Designing a minibinder against anhydro-N-acetylmuramic acid kinase

The target is a protein from Shimia annotated as anhydro-N-acetylmuramic acid kinase, possibly just one domain of it. Its site is made mostly of strands, and a 64-residue minibinder lies against it with two helices.

Target sequence: MRLNTASFETSRLLVRACRLQDASALTNLMTPSISKWVAAWPTPLTLEATKSILTAAINAAQDGLAFGAVVIAKDTQHIIGWCKLDISESHAELGYWIGEAYQRNGFALELSQGAIAFTFEDLKLDVLRAGAQVENIGSLALLKKLGMTRQNQQSVWAPARKRFEMCEFWSLTSTT

Starting binder sequence: SLLEFMIEYFLKNLSAIIAEIAEMIKQGSPKKEVEKVIKEMEKFIKKSMKQLKKQAEKELKEYK

Computed backbone of the complex, before any changes:
């Protein structure tokens, strides 16, 4: 599968491989309330920093190591968030964020369900993993709601804040 | 196994902080800031080694 041109859909979302021209939209969506929960996305977010993140994701996609994607609301065609699957031999790790104005509309759950299906059915991987800071009660509750199983806690380097943050990791195994 | 996941994640994070230190040096970051990140790396390595040793010992007991 060509990750740099891949996409998946849910009922309300198109999730497609990112492009450098997506940088302005993603930069404008970032707020401190989002940034504090995501390791790689600083605040304030500059256009240059966003382009660097996108370039790295595009390069990783060319090497088959990641699917870096923008989340698009179908009804408006606006970019409303970010989704990334870091890919190893038999597993992927899911990370995402949704713009503050679009939260509490069920998009995080919908996106995650779509990412699970994409991982198991299209990427044909065996395991999906996801982690969240131990303080992020909402995200951890979402992982449980997705039917994932808690694994462990482990320190994660957060470039956005230049520190280690304790995260709880959950996994879901494909039944096929 | 959980040990394999822990090793994989340890290596990923170690690589990330080493790359951060290298970039800070290349950019001429203040000495105190570089030293702070090096101290974070040292703490991370120490904590990770204890966790990996504990998990390895657990899996060896189950091996018997």
């Amino acid at each position: 599968m060509r990750l740099n041109t891949a996409s998946f859909e849910t009922s309300r979302l198109l999730v497609r491989a990112c492009r450098l021209q997506d940088a302005s939209a993603l930069t404008n969506l970032m707020t401190p309330s989002i940034s504090k929960w995501v390791a790689a996305w600083p605040t304030p977010l500059t256009l240059e920093a966003t382009k660097s993140i996108l370039t790295a994701a595009i390069n990783a996609a060319q090497d088959g190591l990641a699917f870096g994607a923008v989340v698009i609301a179908k009804d408006t065609q606006h970019i409303i968030g970010w989704c990334k699957l870091d890919i190893s031999e038999s597993h992927a790790e899911l990370g995402y964020w949704i713009g503050e104005a679009y939260q509490r509309n069920g998009f995080a759950l919908e996106l995650s369900q779509g990412a699970i299906a994409f991982t198991f059915e299209d990427l044909k991987l065996d395991v999906l993993r996801a982690g969240a800071q131990v303080e992020n009660i909402g995200s951890l509750a979402l992982l449980k709601k997705l039917g994932m199983t808690r694994q462990n806690q482990q320190s994660v380097w957060a470039p956005a804040r230049k520190r280690f943050e304790m995260c709880e990791f959950w996994s879901l195994t494909s039944t096929t | 196994s959980l040990l394999e996941f822990m090793i994989e994640y340890f290596l990923k994070n170690l690589s990330a902080i080493i790359a951060e230190i290298a970039e800070m040096i290349k950019q001429g970051s203040p000495k105190k800031e570089v030293e702070k990140v090096i101290k974070e790396m040292e703490k991370f390595i120490k904590k990770s080694m204890k966790q990996l040793k504990k998990q390895a010992e657990k899996e060896l007991k189950e091996y018997k």

One part of the target site is polar, with D86, S88, H91, E93 and R129. Another offers the nonpolar side chains of V156, W157 and F164, with K162 and R163 nearby. The binder's first helix spans both parts, and its second helix meets the nonpolar one. All the structures here are computational predictions, and each outcome is calculated from the modelled interface, not measured.

We begin with E8A/K12Q/N13Y, all on the first helix. Binder E8 hydrogen-bonds to target S88 and H91, K12 forms salt bridges with target D86 and E93, and N13 rests on target V156 and F164 while bonding to the W157 backbone. The predicted loss is large. Neither A8 nor Q12 holds a steady contact, and Y13 touches V156 and W157 without the backbone bond. Shedding so many polar links is the likely cause, though I cannot divide the blame.

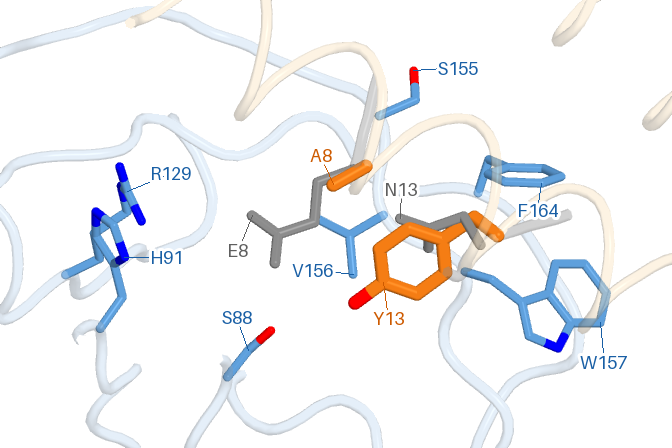
N13Y and E8A near target S88, H91, V156 and W157, with old side chains in gray, new ones in orange and target residues in blue. In every panel, a dashed line is a polar contact in that particular model; only those that persist from model to model count as bonds in the text.

N13R, made on the starting design, changes only that asparagine lying against target V156, F164 and the W157 backbone. It is predicted to weaken binding greatly. The binder can no longer be placed with confidence, so there are no new contacts to read. A long, charged arginine may simply not fit where a small side chain sat close to the strand.

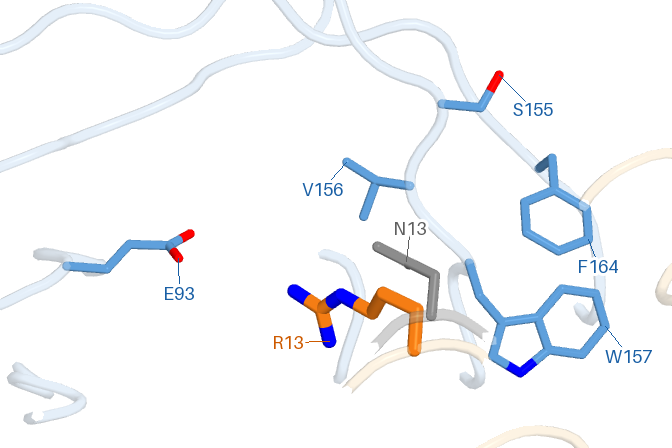
N13R beside target V156, W157 and F164.

E8R/E20R reverses two charges. Binder E8 bonds to target S88 and H91, while E20 lies on target W157 and pairs with K162. The result is a predicted loss. R8 merely touches S88, R20 puts a positive charge beside K162, and binder K12 loses its bridge to target D86. Both repulsion and lost bonds could contribute.

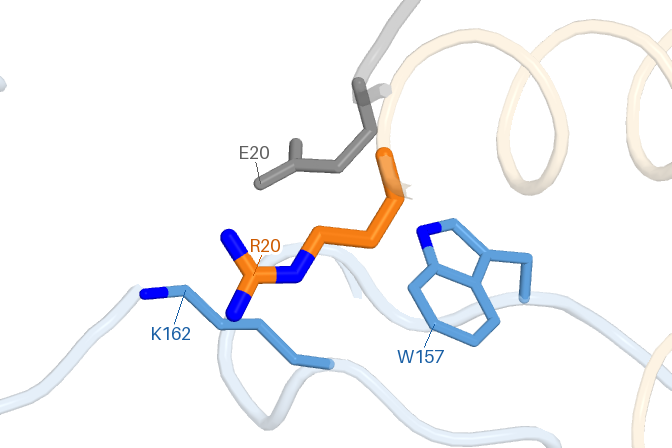
E20R next to target W157 and K162.

Next, M6W/E40R/F44L involves both helices. Binder M6 has a backbone hydrogen bond with target Q154, E40 grazes target W157, R163 and F164, and F44 sits against target S155 and F164. Predicted binding falls sharply. With no reliable model of the complex, I cannot tell whether added bulk at 6, positive charge at 40 or the missing ring at 44 matters most.

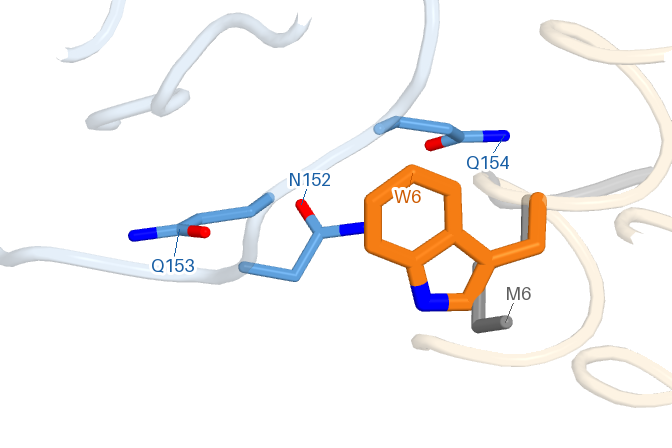
M6W near target N152, Q153 and Q154, with the variant laid onto the earlier design's pose.

F5D replaces a binder ring that leans on target R129, N152 and F169. Predicted binding is about the same, and the starting design remains the running best. D5 forms a salt bridge with R129, which may offset the loss of the ring's packing and of the bond between binder M6 and target Q154.

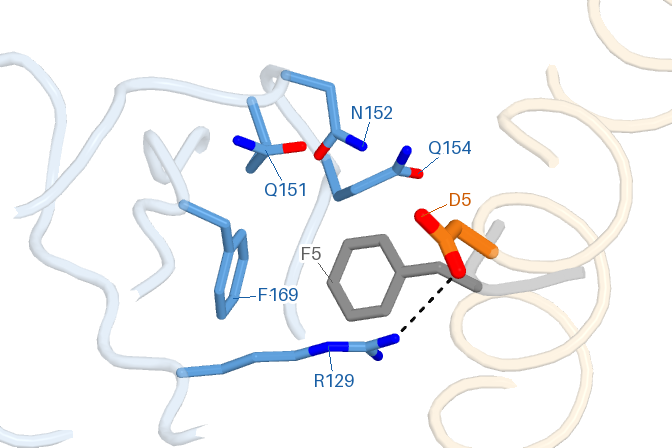
F5D among target R129, N152 and F169.

F44W enlarges the second-helix ring that touches target S155 and F164. This is predicted to strengthen binding, and it becomes the running best. W44 itself contacts only F164, but the first helix adjusts: binder Y9 reaches target V156, N13 bonds to the target S155 backbone, and E20 packs against target K162, while M6 loses its bond to Q154. The larger ring may help by changing how the whole binder sits.

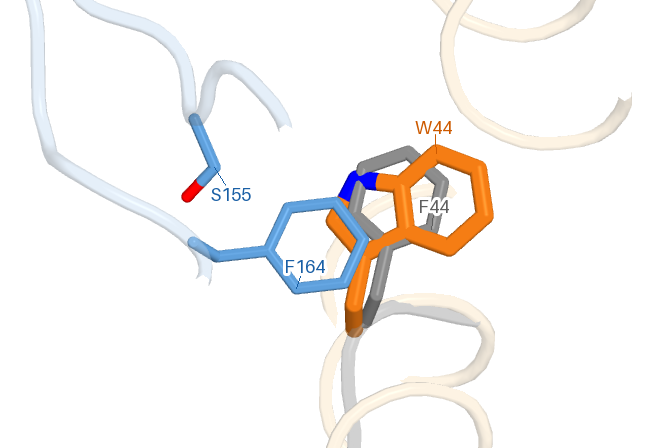
F44W beside target S155 and F164.

On that background comes Y9Q/I17V/E40Q. Binder Y9 hydrogen-bonds to target E93 and also touches Q154, V156 and F169. Binder I17 lies on target W157 and F164, and E40 only brushes F164. The round gives a predicted gain, and all three changes are carried forward. Q9 keeps the E93 bond, V17 keeps both aromatic partners, and Q40 bonds to the target K162 backbone while packing against R163 and F164. Binder M6 also recovers its Q154 bond, though N13 loses its S155 and F164 contacts. The closer engagement at 40 is a plausible reason, but it is not isolated here.

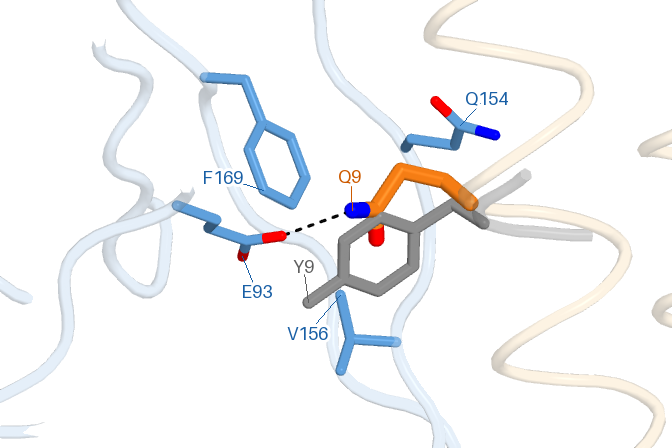
Y9Q among target E93, Q154, V156 and F169.

N13T/E20T puts two threonines on the first helix. At this stage binder N13 touches target V156 and bonds to the W157 backbone, and E20 lies on W157 with a salt bridge to target K162. Binding is predicted to strengthen, making this the running best. T13 nestles against V156, W157 and F164, T20 hydrogen-bonds to W157 and still touches K162, and binder M24 now reaches K162 too. Threonine offers both a methyl and a hydroxyl in little space, and the snug fit seems to outweigh the lost backbone bond and salt bridge.

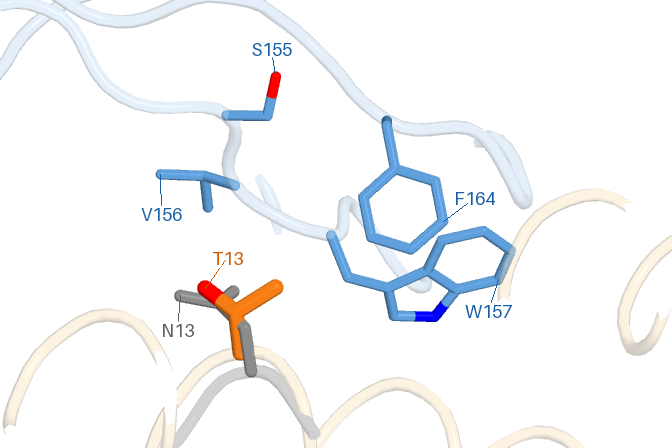
N13T against target V156, W157 and F164.

In T13S/T20M/W44S, the outgoing binder residues are T13 on target V156, W157 and F164, T20 on W157 and K162, and W44 on F164. Together the changes are predicted to weaken binding. S13 bonds to the W157 backbone but leaves V156 and F164, M20 reaches target P159 but lacks the hydrogen bond to W157, and S44 still touches F164. Serine covers far less surface than tryptophan, which could be part of the cost.

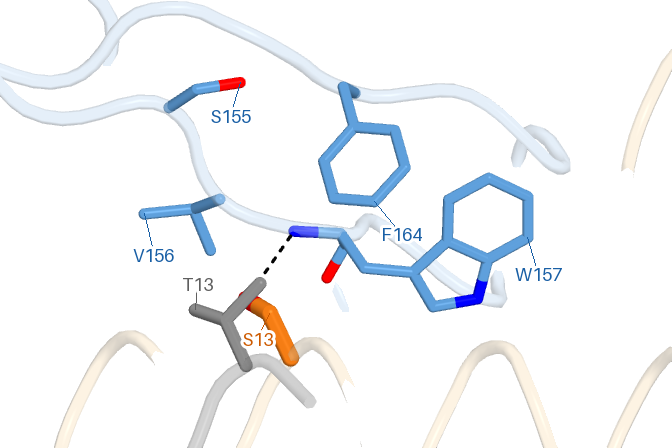
T13S near target V156, W157 and F164.

F5E/Q40M follows. In the running best, binder F5 rests on target H91 and R129, and Q40 lies against target W157 and F164 while bonding to the K162 backbone. There is little predicted difference, and neither change is kept. E5 touches R129, and M40 contacts W157, R163 and F164. Methionine's packing may stand in for the hydrogen bond, or the two changes may cancel.

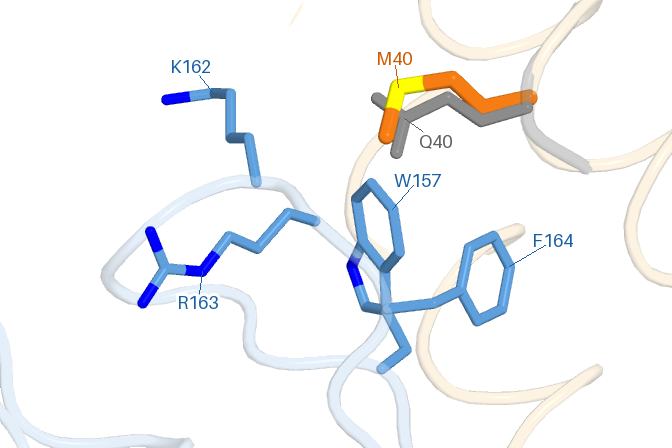
Q40M among target W157, K162, R163 and F164.

F5G/K12R/V37F alters the binder ring on target H91 and R129, the lysine bridging target D86 and E93, and a second-helix valine on target W157. A predicted loss follows. R12 retains both salt bridges and F37 touches W157 and K162, but G5 hardly reaches R129, and binder Q40 loses its hold on target K162 and F164. Glycine may loosen the helix, or the larger ring at 37 may crowd Q40.

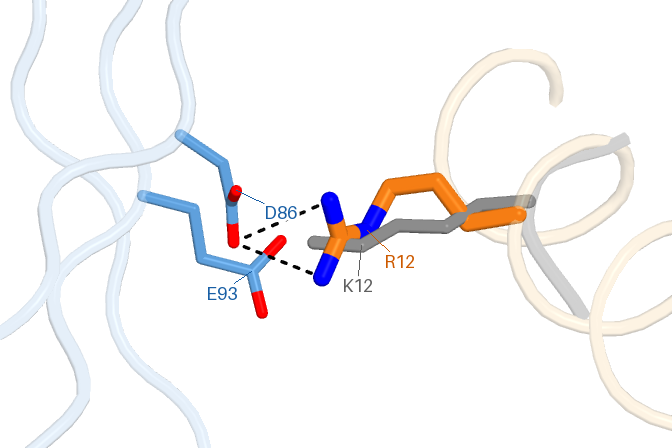
K12R facing target D86 and E93.

F5Y adds a hydroxyl to the binder ring lying on target H91 and R129. Predicted binding is essentially unchanged, so phenylalanine stays. Tyrosine meets the same two residues, and its hydroxyl apparently finds nothing useful to do.

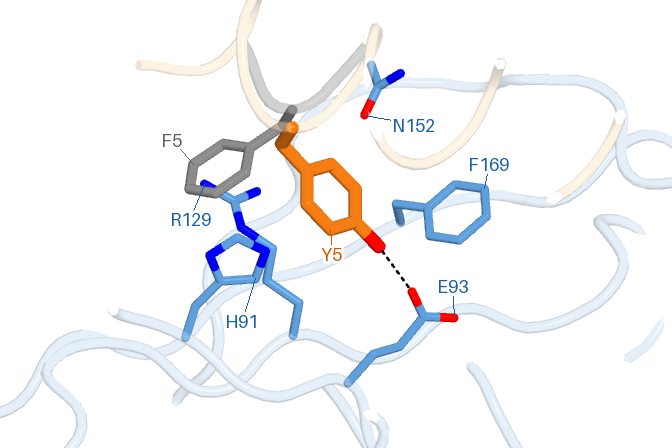
F5Y near target H91, R129 and F169.

M24D places an acid where the binder's methionine touches target K162. It comes out about level in predicted binding and is not adopted. D24 does form a salt bridge with K162, but a pair at the edge of an interface competes with water, so it may earn no more than the packing it replaces.

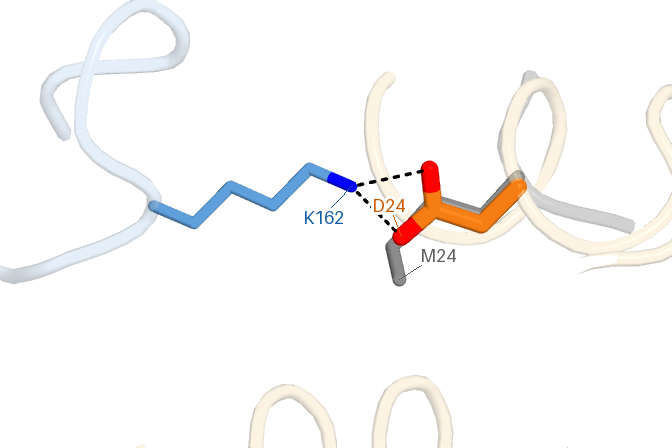
M24D beside target K162.

T13S now appears alone, removing the methyl from the binder residue set against target V156, W157 and F164. The prediction hardly moves, and threonine is retained. S13 touches V156 and bonds to the W157 backbone, while binder W44 gains a bond to the target S155 backbone. These bonds seem to repay the lost packing, which suggests that the earlier loss with T13S/T20M/W44S owed more to the changes at 20 or 44.

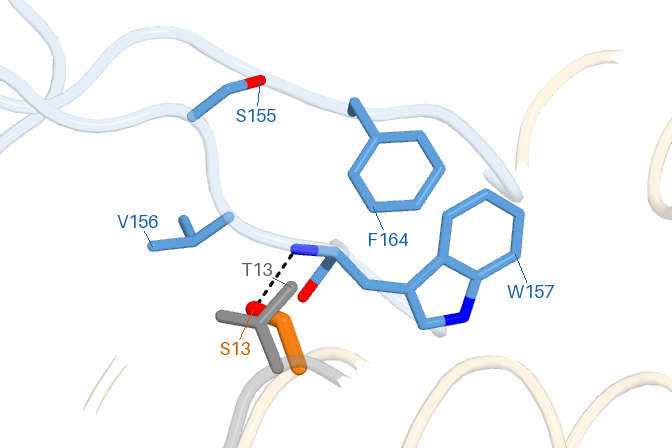
T13S alongside target S155, V156, W157 and F164.

Q40S shortens the binder glutamine that meets target W157, F164 and the K162 backbone. Neither a gain nor a loss is predicted, and the running best stands. S40 keeps only the F164 contact, so the backbone bond appears dispensable in this design.

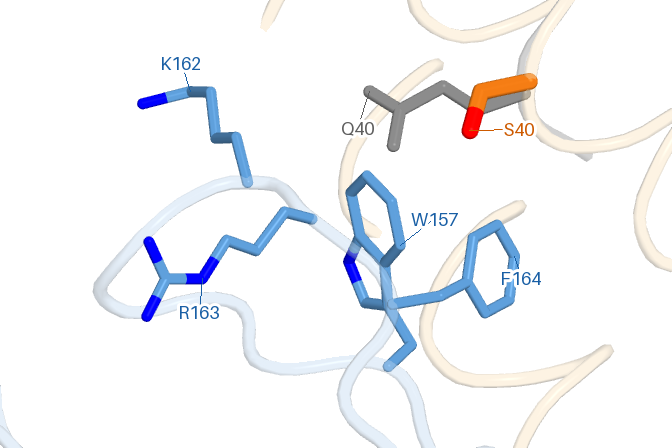
Q40S near target W157, K162 and F164.

With K12Y/A16W/W44L, the binder gives up the lysine paired with target D86 and E93, the alanine on target W157 and the tryptophan on target F164. Binding is predicted to weaken severely. Y12 offers a hydrogen bond to D86 in place of the salt bridges, W16 spreads over target A40, W157 and P159, and L44 stays on F164. Lost charge pairing, crowding at 16 and reduced cover of F164 are all candidates.

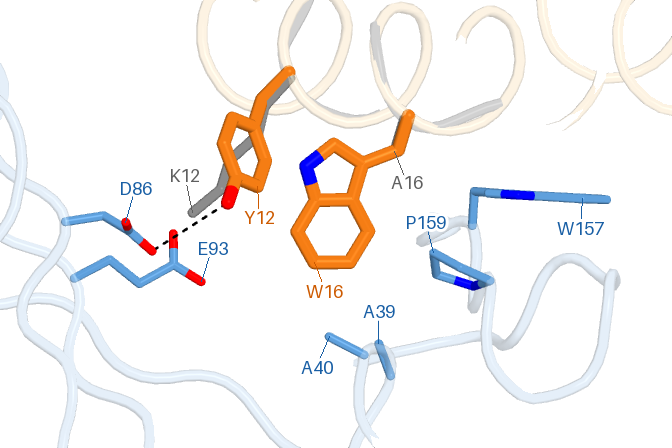
A16W and K12Y with target A40, D86, E93, W157 and P159.

Q40D returns to the binder glutamine on target W157, F164 and the K162 backbone. Predicted binding holds steady, and glutamine remains. D40 touches only F164 and forms no salt bridge with the nearby basic residues, again suggesting a tolerant position.

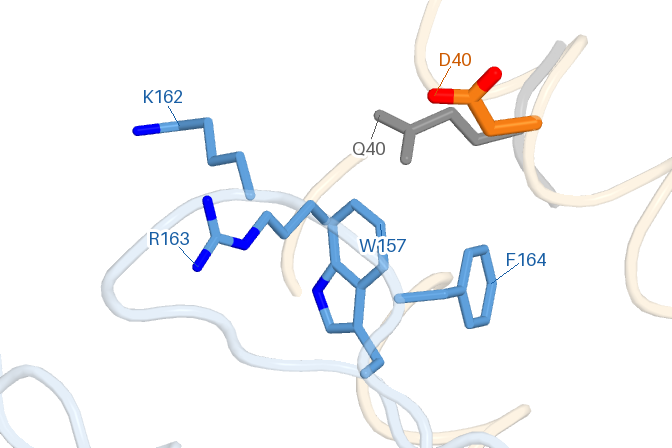
Q40D near target K162, R163 and F164.

V17R changes the first-helix valine resting on target W157 and F164. The predicted loss is large, and the model finds no dependable placement for the binder. Most likely a spot that accepts valine or isoleucine against two aromatic rings cannot accommodate a long side chain whose charge needs water.

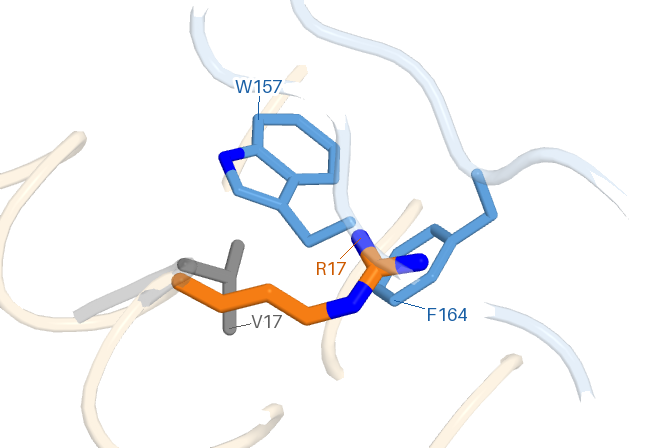
V17R beside target W157 and F164, with the variant laid onto the earlier design's pose.

The best design overall carries Y9Q/N13T/I17V/E20T/E40Q/F44W. It is predicted to bind far more strongly than the starting design, and its interface is modelled with confidence.

Final binder sequence: SLLEFMIEQFLKTLSAVIATIAEMIKQGSPKKEVEKVIKQMEKWIKKSMKQLKKQAEKELKEYK

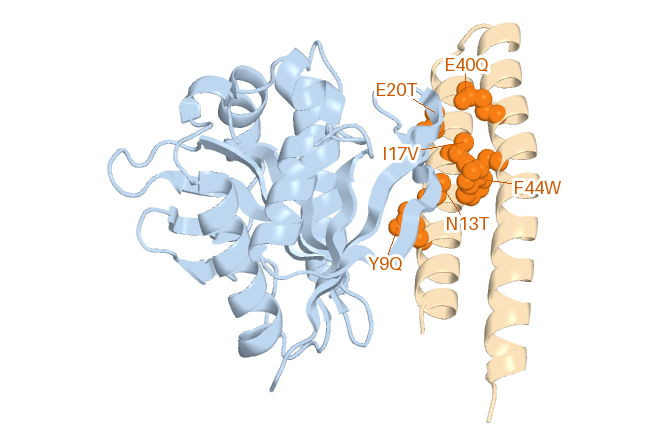
The whole final complex, with the target in pale blue, the binder in pale orange and the side chains that differ from the start as orange spheres.

The predictions favor compact binder side chains around target V156, W157 and F164: threonine or serine at 13, a branched nonpolar residue at 17, and threonine at 20, with A16 and V37 completing the cover of W157. Bulk is favored at 44, where tryptophan on target F164 improves on phenylalanine. In the polar part, the favored design keeps binder E8 bonded to target S88 and H91, a positive charge at 12 facing target D86 and E93, and M6 and Q9 against target Q154. The evidence for 6, 8, 9, 12, 16, 20 and 37 comes only from combined changes.

Binder positions 5, 24 and 40 accept various substitutes, and a new salt bridge at 5 or 24 brings no predicted gain. The clearest thing to avoid is arginine at 13 or 17. The predictions also disfavor combinations that strip the polar links at 8 or 12, put a positive charge at 20 beside target K162, or remove the aromatic ring at 44.